Student: A phenylalanine on a target strand stands out at this site, just after two loop methionines. The target is a YceI-like lipid/polyisoprenoid-binding protein from Bacillales, and the design is a 74-residue minibinder.

Target: MTKTVWNVDKSHSTVDFSVKHMMFATVKGGFHQYDATIVADPTDLTTADIEFVVDVASIDTRSSDRDAHLRSGDFFDVDNYPKMIFKATTIEKTDENEYNVTGDLTLRGTTKSETFSVLFEGTGQDPWGNEKAGFAVEGKIKRSDYGLTWNAPLEAGGVLVGDQIKIALQLQAAKG

Starting binder: MTLLEKYKPYFKEMFKLYAKYFGPKEEIAALYEAYMQDPDMQRELFNMFMDNPEADAYDIMDEYLARWRERVAQ

Predicted complex (target, then binder):
């Protein structure tokens, strides 16, 4: 059994998130710059070595003004904390093609253990014969755990931004 | 108090954010004035959010603006 290197295909992958505003409205965004180091034996994915790195400055919520605020010291503070990094520590198979990946997530200088659900969507070849694998990743984090506590009071009461962030990745990886 | 009436002040904040982040500000201000004067428009927007809880809020607002543009073009 031999581990091989797999590289994220950024042109066929997405790194997305969503958060509630005002308790009922969903705001969605994503990151456009990221990379992963995946060293895996395709016959036993529980032994994989995974590091996922996101360039936080690449945040995109479809508003340049909002994105500038999210990059500022009020929020991500990208000048001091340019990267969000996930390093897997434990991979547990939970069903056929389903895994829980636990690892250390570092965000804005704080590291916490987080668990993500991963669905292995299978393998295939692209038109040029390159071996590809697909994954759907979901999880939830609390932004307060990482010191991302910026909020705004509402005239109607309460605060603008919910604490829970839903994370959703759709990944394709190519065998190196 | 109905759920619609409870959430109306939060929709005021939604219009402010929509205008702040996406423009066109003058048209969104006119849309907000129409919204405030018309209970059917208020109910419509509320239902668009409640019926689509996972949709991006500003995609919902874009659709709402598009519907209103059609009405005022008549």

Tutor: That is the target's Phe24, initially touched by the binder's Tyr7, Tyr10, Phe11, Phe49 and Met50. All structures and binding effects here are computed, not measured.

Student: What does phenylalanine in place of Tyr10 do, in the binder's first helix?

Tutor: The mutant is predicted to bind worse, with no reliable pose. Tyr10 lies against the target's Met22, Met23, Phe24, Leu154 and Ala156 and hydrogen-bonds to the Gly157 backbone. Phenylalanine keeps the ring, so the missing hydroxyl probably matters.

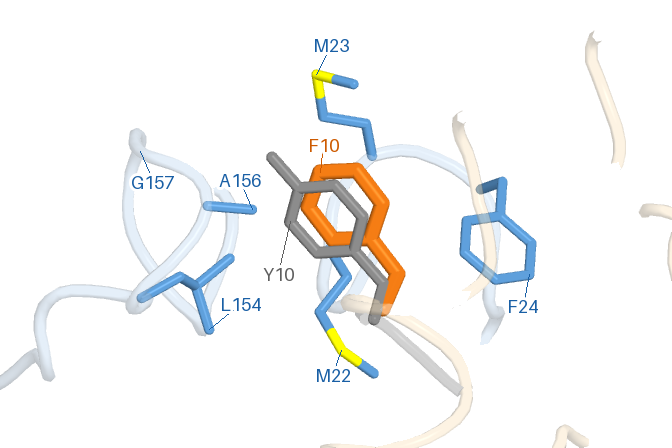
Phenylalanine in place of Tyr10 near the target's Phe24 and Gly157, with the old side chain gray, the new one orange and target residues blue. These views use one predicted model apiece and draw its polar contacts as dashes; the text goes by what most predictions agree on, which may be fewer bonds.

Student: And tyrosine in place of Leu17 with tryptophan in place of Tyr21, along that helix?

Tutor: The modelled interaction gets much stronger, making this the working design. Leu17 touches only the target's Leu160; tyrosine adds His21, Met22 and a hydrogen bond to Arg66. Trp21 keeps the backbone bond to the target's Ser63 and contact with Asp65 and Arg66, and reaches His69. Larger rings may fill the site better, though neither mutation can be credited alone.

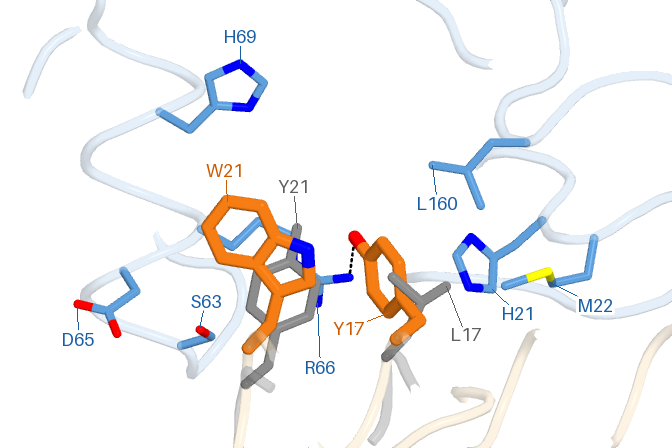
Tyrosine and tryptophan in place of Leu17 and Tyr21, with the target's His21, Met22, Arg66 and His69.

Student: What about glycine in place of Tyr58, in the fourth helix?

Tutor: Binding is far less likely, by the model, and no dependable pose emerges. In the working design, Tyr58 hydrogen-bonds to the target's His21 and rests against it and Val27. Glycine removes that side chain and may also loosen the helix.

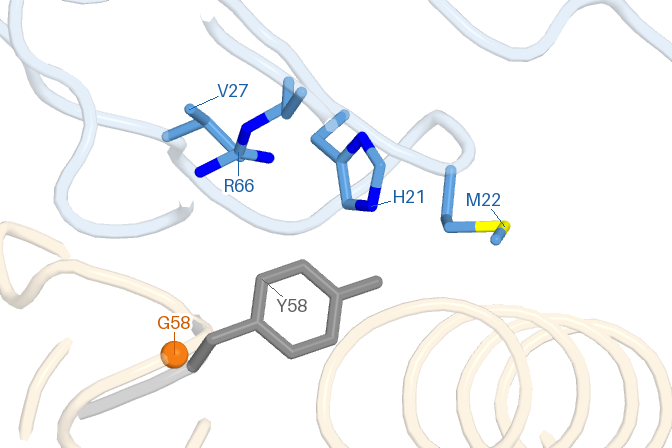
Glycine in place of Tyr58, overlaid on the earlier pose near the target's His21 and Val27.

Student: Isoleucine in place of Pro9 and arginine in place of Glu13, both in the first helix?

Tutor: This mutant is predicted to bind much worse and has no trustworthy pose. Pro9 touches the target's Ala156, while Glu13 contacts Met22 and Leu154 and hydrogen-bonds to the Glu155 and Ala156 backbone. Arginine cannot accept hydrogen bonds as a carboxylate does, but either mutation could be responsible.

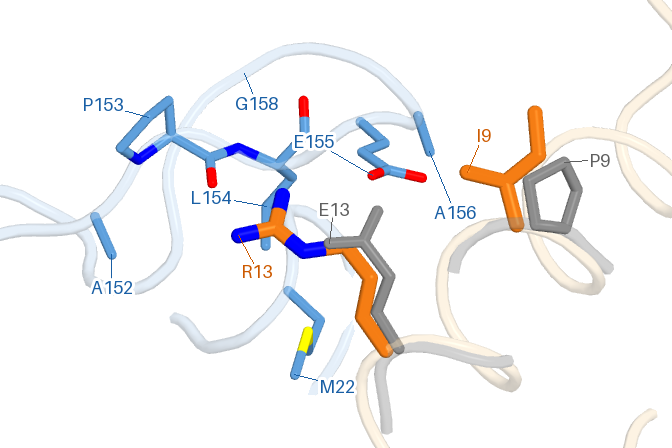
Isoleucine and arginine in place of Pro9 and Glu13, overlaid on the earlier pose beside the target's Leu154, Glu155 and Ala156.

Student: How does lysine in place of Ala55 fare, in the loop before the fourth helix?

Tutor: It is predicted to bind better and joins the working design. Both residues only graze the target's Thr26, so contacts don't explain the gain.

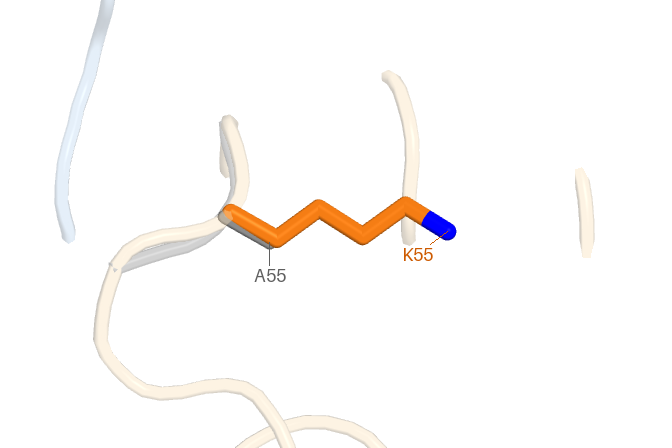
Lysine in place of Ala55, with no target residue close enough to draw.

Student: Leucine in place of Met14, in the first helix?

Tutor: The modelled interaction weakens. Methionine reaches the target's Met22 and Phe24, leucine only Met22. A longer, flexible chain seems better able to span both.

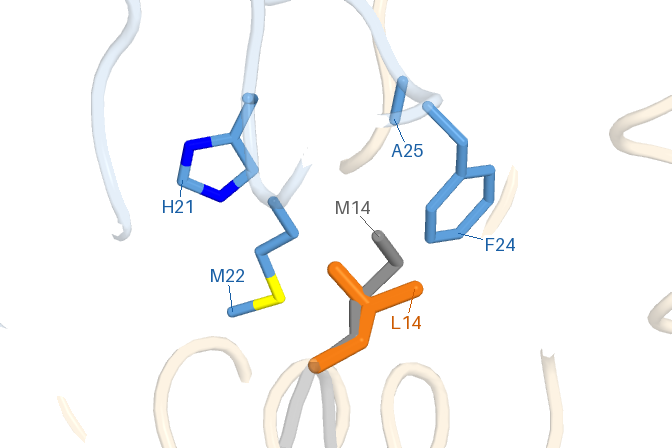
Leucine in place of Met14, near the target's Met22 and Phe24.

Student: What happens with glutamate in place of the binder's Phe22, further along?

Tutor: By the model, it is much less likely to bind. The ring's packing against the target's Ser63 and Arg66 gives way to a salt bridge with Arg66. The binder's Pro9 and Met14 also lose the target's Ala156 and Phe24, respectively. An exposed charge pair apparently cannot replace the ring.

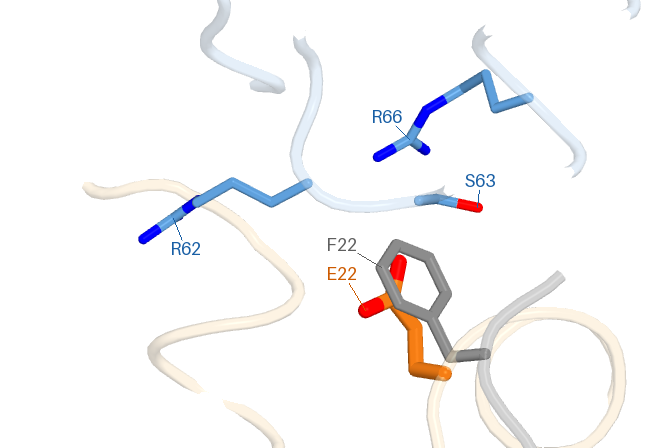
Glutamate in place of Phe22, beside the target's Ser63 and Arg66.

Student: And serine in place of Glu13?

Tutor: Predicted binding is worse. Serine still touches the target's Met22, but seems too short for Leu154 or the backbone bonds to Glu155 and Ala156. The binder's Lys12 gains a salt bridge to Glu155, while Tyr10 loses a hydrogen bond to Ala156.

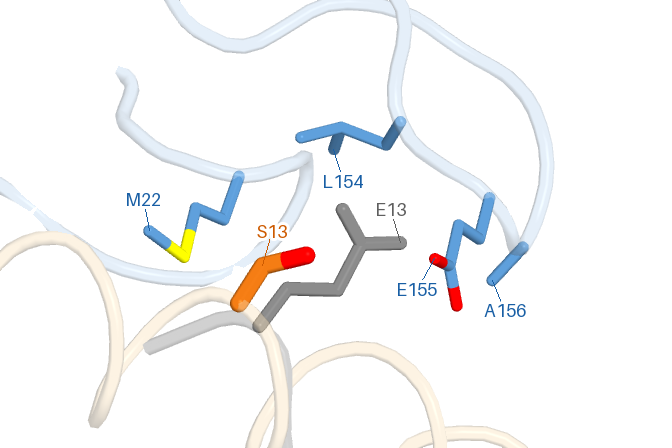
Serine in place of Glu13, with the target's Met22, Leu154, Glu155 and Ala156.

Student: Tyrosine in place of Phe11 in the first helix, with glutamate in place of Asp59 in the fourth?

Tutor: The pair weakens the modelled interaction. Position 11 still meets the target's Phe24, and position 59 keeps its salt bridge with Arg62, so the contacts offer no explanation.

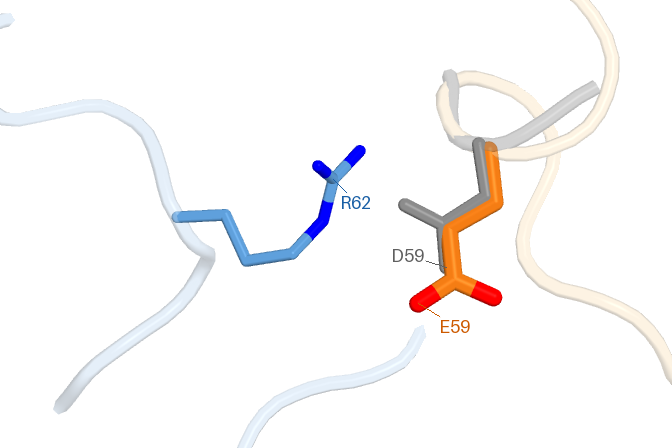
Glutamate in place of Asp59, beside the target's Arg62.

Student: What about isoleucine in place of Phe22, plus leucine in place of the third helix's Phe49?

Tutor: That mutant is predicted to bind far worse. Ile22 only skims the target's Ser63 and Arg66. Phe49 covers the target's Phe24 and Ala25, whereas leucine hardly reaches Phe24. Greasy character alone seems insufficient, though the two effects cannot be separated.

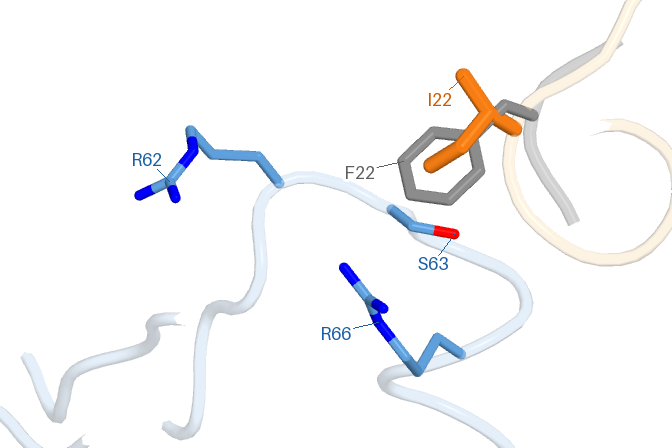
Isoleucine in place of Phe22, near the target's Ser63 and Arg66.

Student: Aspartate in place of Tyr17?

Tutor: The modelled interaction becomes much weaker. Aspartate keeps the target's Met22 but loses His21, Leu160 and the hydrogen bond to Arg66, which the binder's Tyr58 picks up. A short, charged group probably suits this partly nonpolar patch poorly.

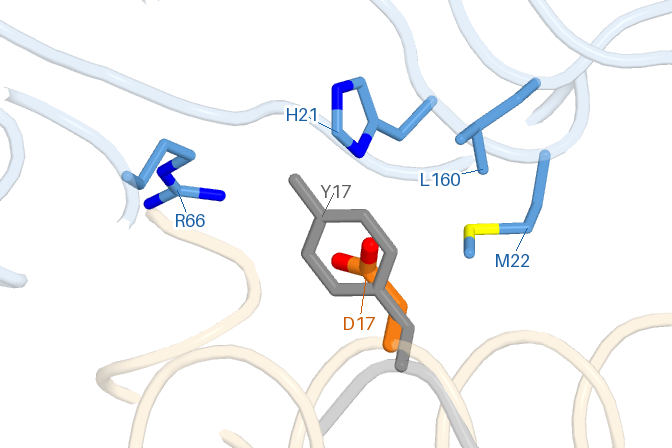
Aspartate in place of Tyr17, with the target's His21, Met22, Arg66 and Leu160.

Student: Aspartate in place of Glu13 together with asparagine in place of Phe22?

Tutor: Binding becomes less likely, by the model. Asp13 keeps glutamate's contacts, but Asn22 only brushes the target's Arg62 and Ser63, and the binder's Tyr10 loses its bonds to Ala156 and Gly157. The missing ring is a plausible cause, although the shorter acid may contribute.

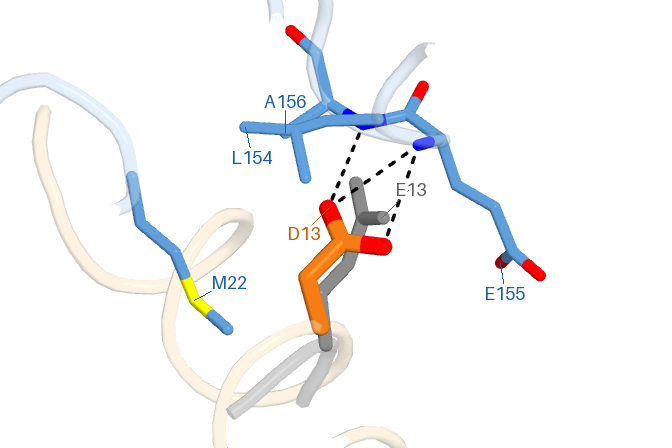
Aspartate in place of Glu13, beside the target's Leu154, Glu155 and Ala156.

Student: And leucine in place of Glu13?

Tutor: It is predicted to bind much worse. Leucine retains the target's Met22 and Leu154, but its side chain cannot hydrogen-bond to the Glu155 and Ala156 backbone. As with serine, losing those bonds appears costly.

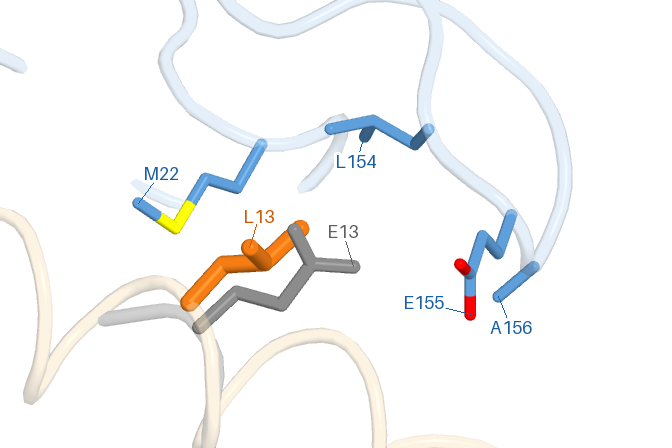
Leucine in place of Glu13, near the target's Met22, Leu154 and Glu155.

Student: Methionine in place of Tyr58, with glutamate in place of Asp59?

Tutor: The modelled interaction gets weaker. Met58 gives up the target's His21 and Val27, scarcely touching Arg62 and Arg66, and Glu59 fails to keep the Arg62 salt bridge. Either loss could matter, despite a new bond from the binder's Tyr17 to His21.

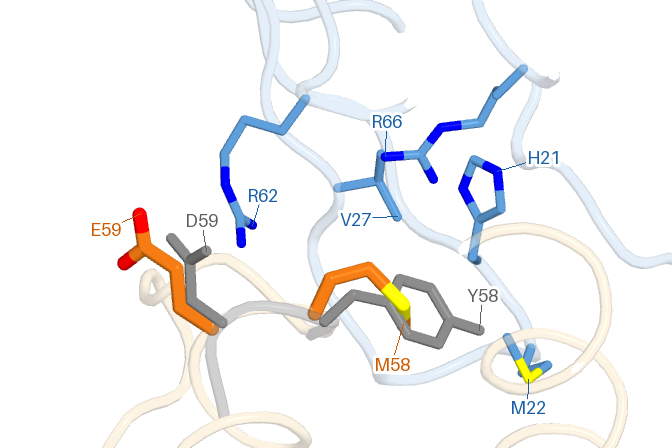
Methionine and glutamate in place of Tyr58 and Asp59, with the target's His21, Val27 and Arg62.

Student: How about leucine in place of Phe11?

Tutor: This mutant is more likely to bind, by the model, and becomes the working design. Both side chains contact the target's Phe24. Leucine may fit that crowded spot more easily, but the contacts don't show why.

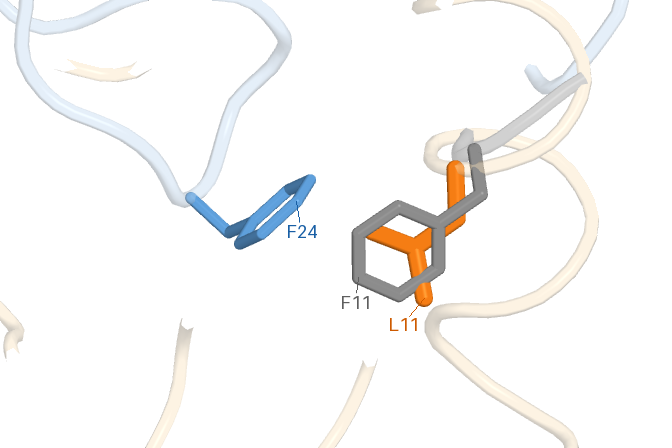
Leucine in place of Phe11, against the target's Phe24.

Student: And asparagine in place of Tyr10?

Tutor: Predicted binding is far worse. Asparagine keeps the target's Phe24 and hydrogen-bonds to the Met22 backbone, but loses Met23, Leu154 and the bonds to Ala156 and Gly157. The binder's Trp21 also slips off the target's His21 and Leu160. Taken with the phenylalanine mutant, this suggests that both ring and hydroxyl count.

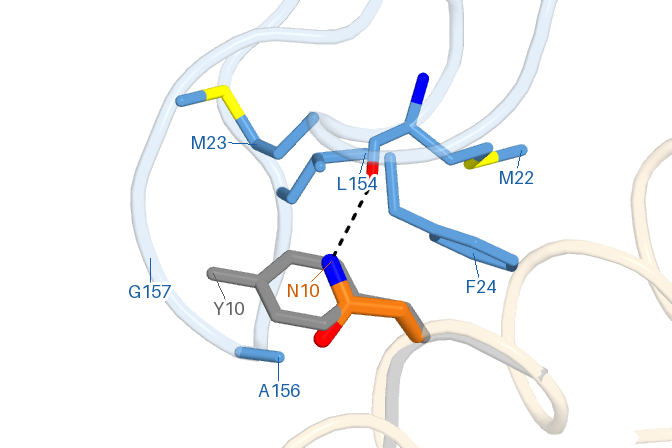
Asparagine in place of Tyr10, near the target's Met22, Phe24 and Gly157.

Student: Which design comes out best overall?

Tutor: The one carrying Leu11, Tyr17, Trp21 and Lys55. It is predicted to bind far better than the start, with a confidently modelled interface.

Final binder: MTLLEKYKPYLKEMFKYYAKWFGPKEEIAALYEAYMQDPDMQRELFNMFMDNPEKDAYDIMDEYLARWRERVAQ

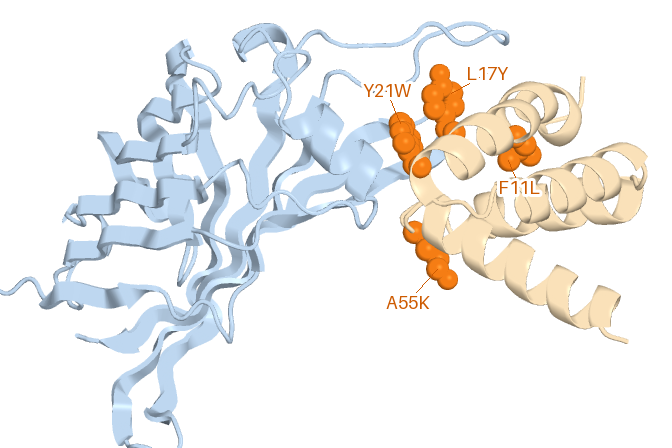
The final complex, with the target pale blue, the binder pale orange and side chains that differ from the start as orange spheres.

Student: So what does this target want from a binder?

Tutor: The predictions favor nonpolar cover around its Phe24, from the binder's Tyr7, Leu11, Met14, Phe49 and Met50, with Tyr10 and Glu13 hydrogen-bonding to its loop backbone from Glu155 to Gly157. They also favor aromatic binder residues at 17, 21, 22 and 58, around the target's His21, Ser63, Arg66 and Leu160. Lysine is preferred at binder position 55, and Asp56 and Asp59 pair with the target's Arg62, though their separate value is untested.

They argue against shrinking the rings at 10, 17, 22 or 58, removing the hydroxyl at 10 or the carboxylate at 13, and trading aromatic packing for a salt bridge.